A minibinder for a Streptomyces DUF5753 domain-containing protein

The starting design was a 63-residue minibinder that laid its third strand along the edge of a strand in the target, a DUF5753 domain-containing protein from Streptomyces. Every structure and binding effect described here was predicted by computation, not measured.

Target: MDPLMSFEDVAEYEHVYANALVPGLLQTPDYALALHRVQDVRADADVIADKVDARIKRQAILERSPALHLWVVLDDAVLRRPIGGPDVMSAQIDHLSAMAQRPNVDIQVLKFAAGAHAAGSGGHFLILGRDDEKNPLNSMNVVYLELHKRGLYLDAPTEVQSYKLMFDYLRSQAADTSNSVELLAAARQELIR

Starting design: HLEVEQEVTIEPDEDGNPVVVVPRVIVDDLGVYEMELRSTRTVEDALQLLRSVLPEAFEVLDQ

Predicted starting complex, target first:
């Protein structure tokens, strides 16, 4: 069991800054497969397929009641890298556009033209939260960082607040959600030229 | 699949305050998953958080 999937399963909300890759909760099976084949070069094809299947099945947390509330800021670079080639990436962008229509999913695009941004040299990150008013010890506010060969989970309030502030600034620098839908469509169109 | 418990340690942060470090290595038929929780909770409360999030890993160790 990937621990990140377990943290996402219990979360009420997730905020994602994605600097290079489509977030796992929004990946199509073909995109995820293409990515894992490159990252796990020596892995057995059956192991890769099972990893992808497990990850796709966990996306059901976006469909349940209550659904996970997902807010994503996608760097322009995510849309410019055709993982799996133009056909796979086109389908991936179509999926992002469809998911952006859901009431529990917000997607914003951070254009290159925005210049310097709040994430700076830090890279991608996830903020996962759950408030438990009845039992505050079960409350969760964690930042997830994917490091080479391990996942790092930070729950110190000062660190979590630093990332929350960073995400707030990223949202203000990104295109709003309406304009971001248009940016997804434009990126999709670029793939078929 | 199997969770391998790692030694819990306490490390100072940049201000000298204690941070509880809880490493975990989870091994199953899909692979090896390494993680680390860094927490300002007590050791007991940090472990309780992990039990609430990762009960399947803890349940396997009890079998």
């Amino acid at each position: 069991m990937d621990p990140l999937m377990s943290f996402e399963d219990v979360a009420e909300y997730e905020h994602v800054y994605a600097n290079a890759l489509v977030p796992g909760l929004l990946q199509t099976p073909d995109y995820a497969l293409a990515l894992h084949r490159v990252q796990d070069v020596r892995a057995d094809a059956d192991v890769i397929a099972d990893k992808v299947d497990a990850r796709i099945k966990r996306q059901a947390i976006l469909e349940r009641s209550p659904a996970l509330h997902l807010w994503v800021v996608l760097d322009d670079a995510v849309l410019r890298r055709p993982i799996g080639g133009p056909d796979v990436m086109s389908a991936q962008i179509d999926h992002l556009s469809a998911m952006a229509q859901r009431p529990n999913v917000d997607i914003q695009v951070l254009k290159f033209a925005a210049g310097a941004h709040a994430a700076g040299s830090g890279g991608h990150f996830l903020i996962l939260g759950r408030d438990d008013e009845k039992n505050p010890l079960n409350s969760m506010n964690v930042v997830y960082l994917e490091l080479h060969k391990r996942g790092l989970y930070l729950d110190a309030p000062t660190e979590v607040q630093s990332y929350k502030l960073m995400f707030d600034y990223l949202r203000s620098q990104a295109a709003d959600t309406s304009n971001s839908v248009e940016l997804l469509a434009a990126a999709r169109q670029e793939l078929i030229r | 699949h199997l969770e391998v418990e790692q030694e819990v340690t306490i490390e100072p942060d940049e201000d000298g305050n204690p941070v509880v470090v809880v490493p975990r290595v989870i091994v199953d038929d899909l692979g090896v998953y390494e993680m680390e929780l860094r927490s300002t909770r007590t050791v007991e409360d940090a472990l309780q958080l992990l039990r609430s999030v990762l009960p399947e890993a803890f349940e396997v160790l009890d079998q």

Binder residues Glu34, Glu36 and Arg38 made backbone hydrogen bonds to target Gly151, Tyr153 and Asp155. Alongside, the binder's Tyr33, Met35 and Val53 covered the target's N-terminal region from Met1 to Val10, and its Arg41 formed a salt bridge with target Asp155.

The first step was L37F, at a third-strand leucine that rested on target Tyr153. With this substitution, the predicted interaction was reinforced, and the variant became the working design. Phe37 kept the Tyr153 contact and also reached target Asp155, so the larger ring probably filled the space beside the paired strands better.

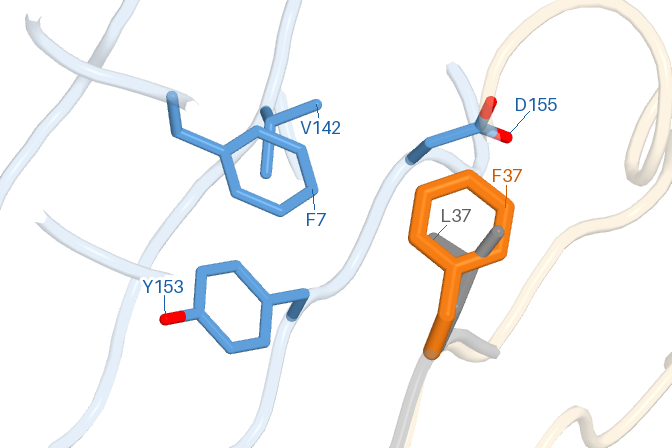
L37F, with the old side chain in gray, the new one in orange and target Phe7, Val142, Tyr153 and Asp155 in blue. These views use one predicted model apiece and draw its polar contacts as dashes; the text follows the consensus of the predictions, so the two can differ.

Next, D28E lengthened a second-strand aspartate that hydrogen-bonded to the backbone of target Met1. Placed in the working design, it shifted predicted binding unfavorably and was dropped. Glu28 found no stable partner, and nearby binder residues Ile26 and Leu30 lost their target contacts. The hydrogen bond apparently needed the shorter side chain.

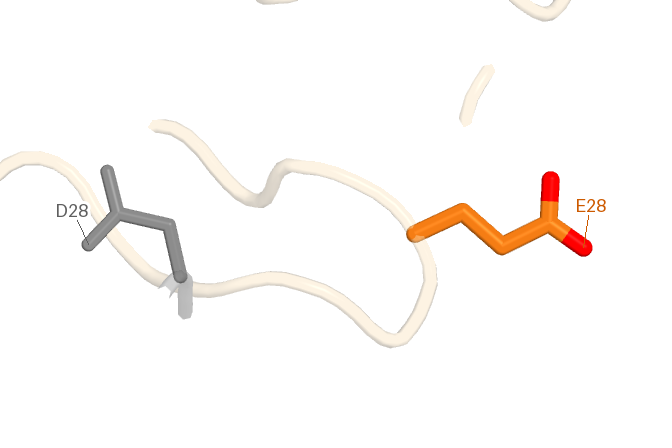
D28E, with the old binder laid onto the new pose and no target residue close enough to draw.

T40D+V53I changed a loop threonine touching target Ala156 and a helix valine against target Ser6, Phe7 and Val10. Benchmarked against the working design, the variant ranked about equally for predicted binding and was not kept. Ile53 additionally reached target Met140, while Asp40 put a negative charge near target Asp155. These effects may have cancelled, or both been small.

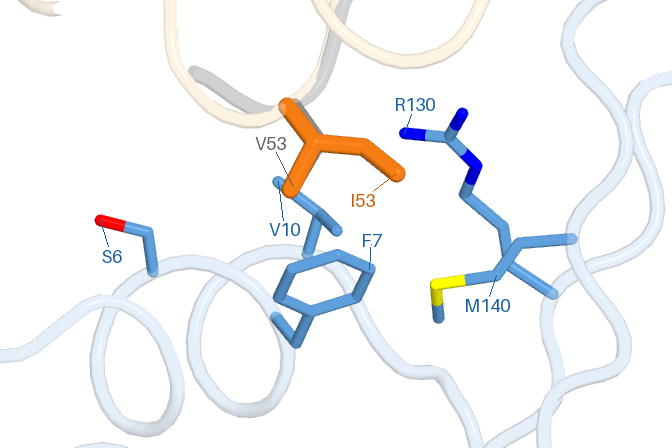
V53I with target Ser6, Phe7, Val10, Arg130 and Met140.

M35T replaced the third-strand methionine lying on target Pro3 and Tyr153. The modelled complex bound less tightly than the working design, so Met35 stayed. Thr35 touched target Gly151 and Tyr153 but not Pro3, and the binder's Tyr33 lost target Met1 and Pro3. Threonine was probably too short and polar to bridge the target's strand and first helix.

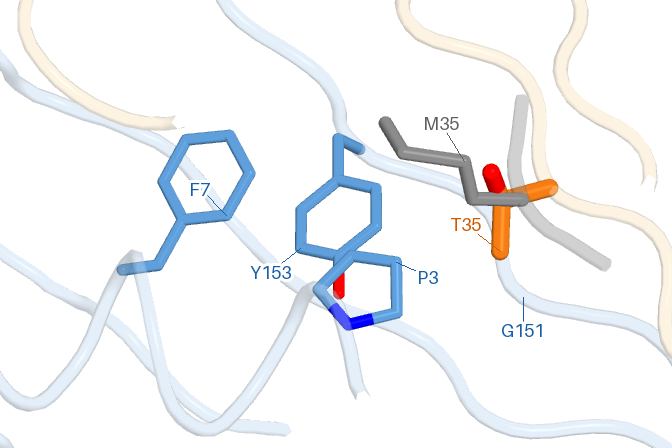
M35T with target Pro3, Phe7, Gly151 and Tyr153.

In P23R+E34D+E56R, only the original Glu34 had a steady contact, lying against target Arg150 and pairing with the Gly151 backbone. The mutant was classed as affinity-enhancing in the prediction and became the working design. Asp34 kept both contacts, Arg56 grazed target Met1, and Arg23 lay against target Arg150 despite their like charges. These contacts did not clearly explain the gain.

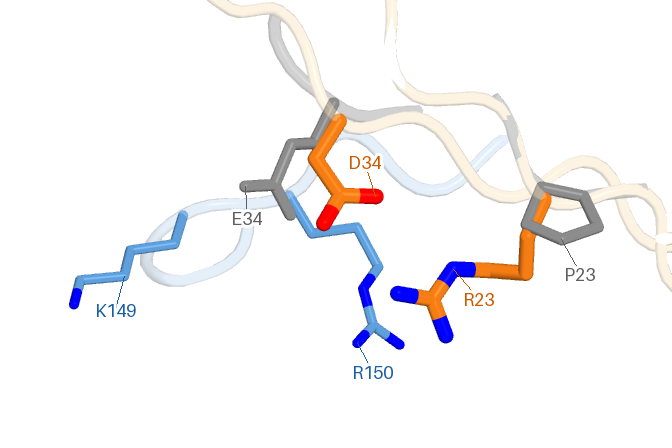
E34D and P23R with target Lys149 and Arg150.

Y33Q+F37W+R38I altered the third strand, where Tyr33 covered target Met1, Asp2 and Pro3, Phe37 met target Tyr153 and Asp155, and Arg38 lay across target Leu152 and Leu154. Together these substitutions severely undermined the predicted interaction and were discarded. Trp37 and Ile38 preserved their predecessors' contacts, but Gln33 retained only Pro3. Losing the tyrosine ring was a plausible cause, though the bulkier tryptophan or branched isoleucine could have contributed.

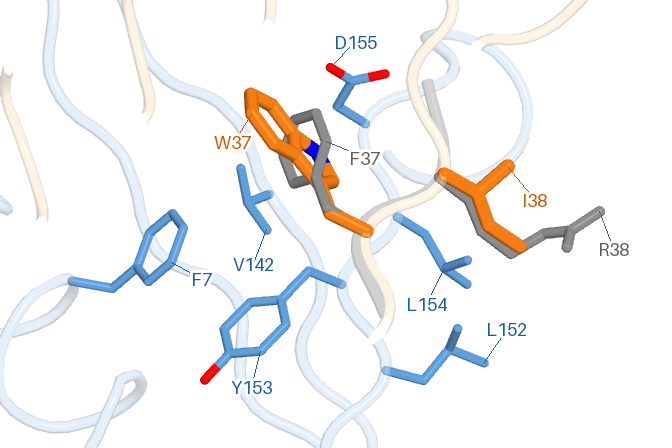
R38I and F37W with target Phe7, Val142, Leu152, Tyr153, Leu154 and Asp155.

R24M+V25R involved two second-strand residues with no lasting target contact. In the working design, the pair shifted predicted binding favorably and was carried forward. Neither new side chain engaged the target, but the binder's Arg23 came away from target Arg150. Relief of that repulsion may have helped indirectly.

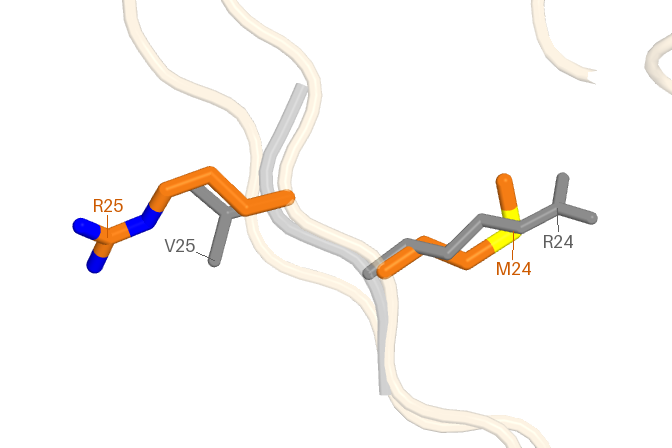
R24M and V25R, with no target residue near enough to draw.

L30H changed a loop leucine resting on Asp50 and Lys51 of a target helix. Against the working design, it ranked about level for predicted binding and was set aside. His30 touched only Asp50, suggesting that the Lys51 contact contributed little.

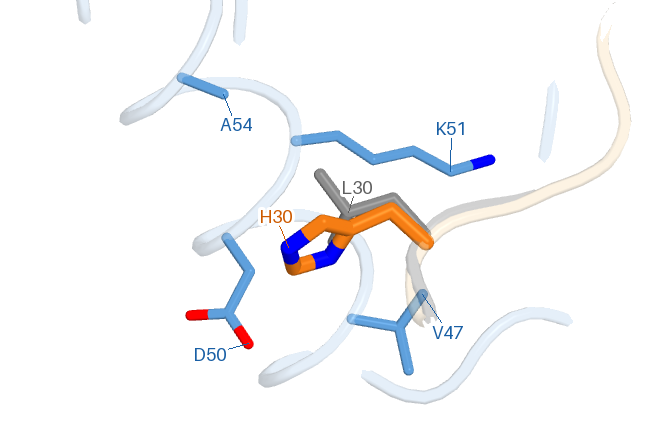
L30H with target Val47, Asp50, Lys51 and Ala54.

L30F+T40S changed the same leucine and the threonine beside target Ala156. The complex was computed to bind about as tightly as the working design, which remained in place. Phe30 and Ser40 both inherited the old contacts, so these loop positions seemed tolerant of modest changes.

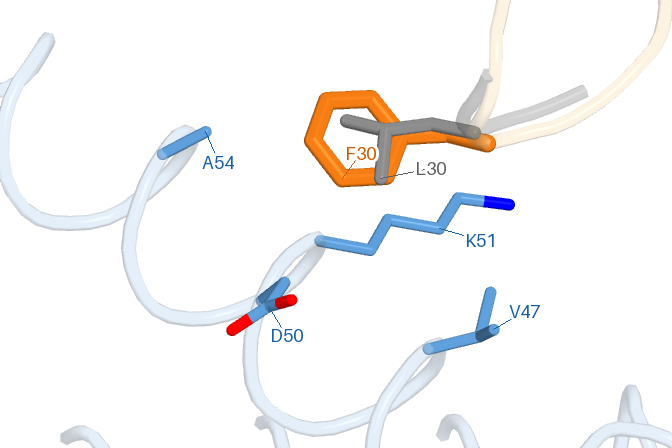
L30F with target Val47, Asp50, Lys51 and Ala54.

L30K+R41W+S52L again replaced Leu30, along with Arg41, which bonded to target Asp155 and the backbone of Leu137 and Ser139, and Ser52, which hydrogen-bonded to target Arg130 and touched Asn138. The mutant was predicted to be affinity-reducing and was not adopted. Lys30 lay on target Asp50 and Ala54, Trp41 merely brushed Asp155, and Leu52 kept only Asn138. The lost polar bonds at 41 and 52 were the likeliest cost, though neither was tested alone.

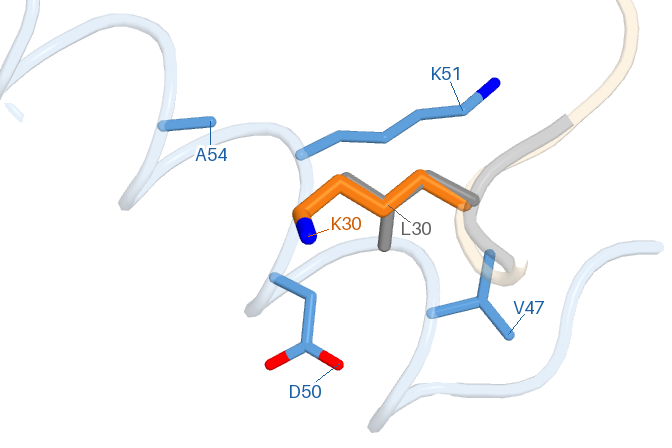
L30K with target Val47, Asp50, Lys51 and Ala54.

L30W+S39K paired another replacement of Leu30 with one of Ser39, a third-strand residue hydrogen-bonded to target Asp155. Owing to this pair, the predicted interaction was greatly weakened, and neither substitution was retained. Trp30 added target Val47 to the leucine's contacts. Lys39 formed a salt bridge with Asp155, but the binder's Arg41 lost its own, along with its bond to target Ser139. The lysine may have displaced a better-connected partner, although the tryptophan could not be excluded.

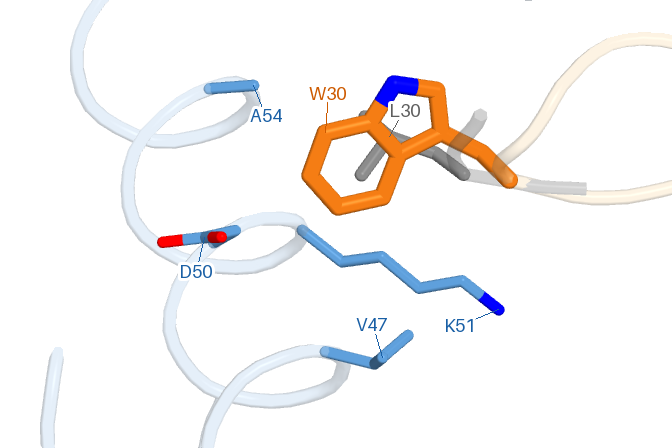
L30W with target Val47, Asp50, Lys51 and Ala54.

M35Q+L49Y replaced Met35, now against target Pro3, Phe7 and Tyr153, and helix residue Leu49, against target Asn138 and Met140. Introduced into the working design, the pair moved predicted binding unfavorably and was left out. Gln35 hydrogen-bonded to Tyr153 but lost Phe7, which Tyr49 picked up, while the binder's Arg41 lost its bond to target Ser139. A polar residue at 35 again seemed a poor match, though crowding by the tyrosine was also possible.

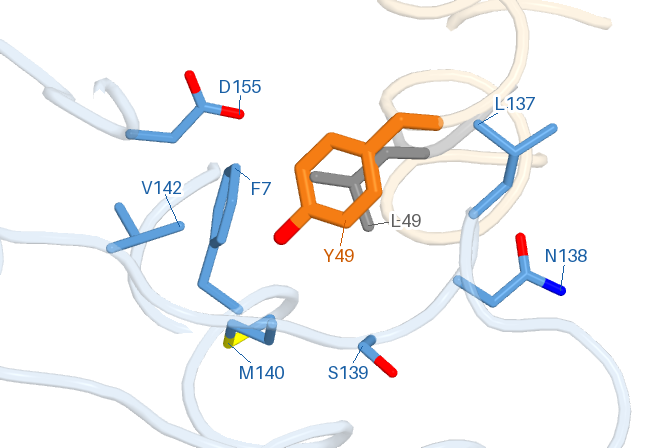
L49Y with target Phe7, Leu137, Asn138, Ser139, Met140, Val142 and Asp155.

R56E restored the original glutamate in the second helix, where Arg56 only skimmed target Met1. The variant ranked about equally with the working design for predicted binding, and Arg56 stayed. Glu56 was just as peripheral, suggesting that E56R had not driven the earlier gain.

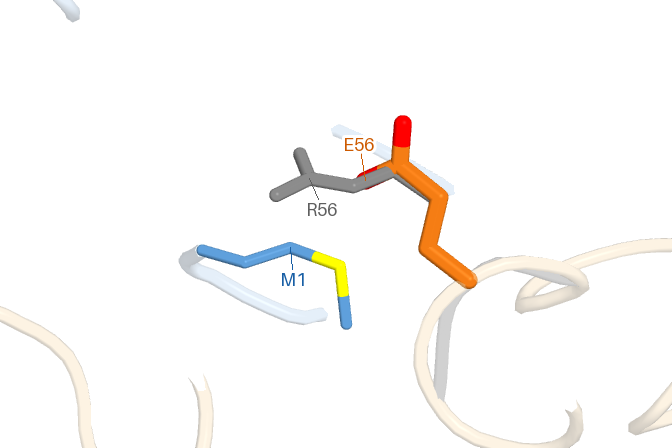
R56E with target Met1.

V53I+R56E combined that reversal with a change to the valine on target Ser6, Phe7 and Val10. The modelled complex held about as tightly as the working design and did not replace it. Glu56 still hardly met the target, and Ile53 again reached target Met140. Since R56E alone was neutral, the extra methyl group apparently added little.

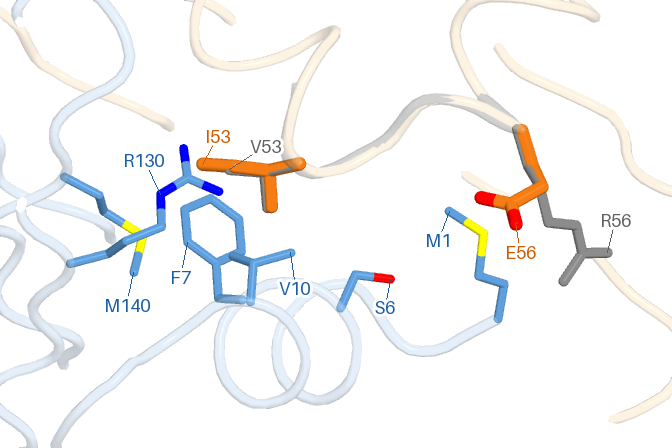
V53I and R56E with target Met1, Ser6, Phe7, Val10, Arg130 and Met140.

R38Y+Q48S changed the arginine across target Leu152 and Leu154 and a helix glutamine touching target Leu137. The mutant was classed as affinity-neutral by prediction and was not taken forward. Tyr38 kept the backbone pairing and Leu154 but lost Leu152, and Ser48 made no steady contact. The lost side-chain contacts were probably minor.

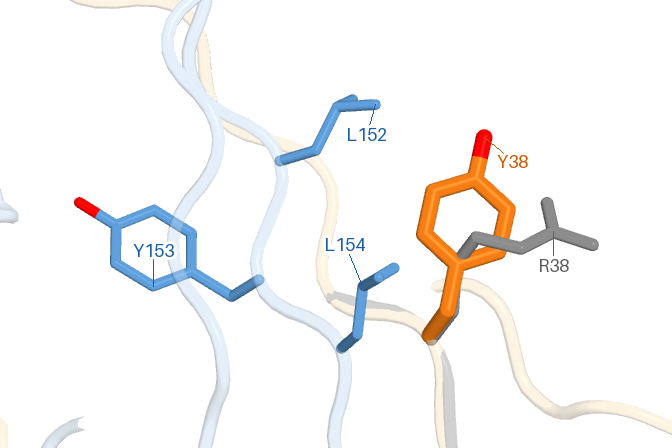
R38Y with target Leu152, Tyr153 and Leu154.

The best design overall carried P23R+R24M+V25R+E34D+L37F+E56R. It had a confidently modelled interface and ranked far above the start for predicted binding.

Final design: HLEVEQEVTIEPDEDGNPVVVVRMRIVDDLGVYDMEFRSTRTVEDALQLLRSVLPRAFEVLDQ

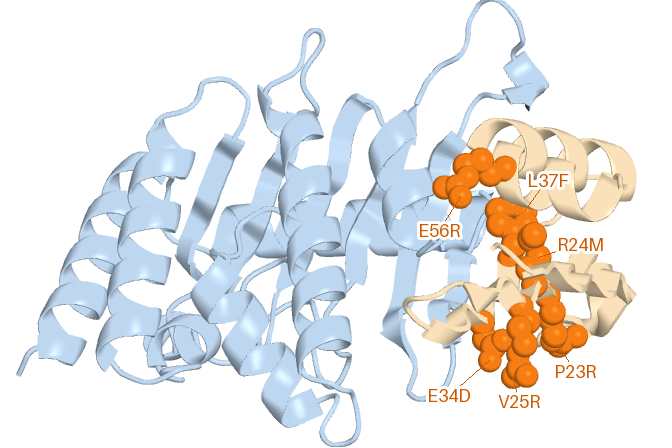
The final complex, with the target in pale blue, the binder in pale orange and side chains that differ from the start as orange spheres.

For this target, the predictions favored a binder strand paired through residues 34, 36 and 38 with the backbone of target Gly151 to Asp155, with hydrophobic side chains beside it. Single substitutions supported phenylalanine at 37 against target Tyr153, methionine at 35 reaching target Pro3, and a short aspartate at 28 for the target's Met1 backbone. Combined substitutions argued less directly for keeping Tyr33 over the target's N-terminus, Ser39 and Arg41 around target Asp155, and Ser52 by target Arg130. The predictions also preferred the Arg23, Met24, Arg25 and Asp34 background, for uncertain reasons. Binder positions 30, 38, 40, 48, 53 and 56 accepted some variation without predicted gain. The changes to avoid were polar residues at 35, a longer acid at 28, and probably anything that displaced Arg41.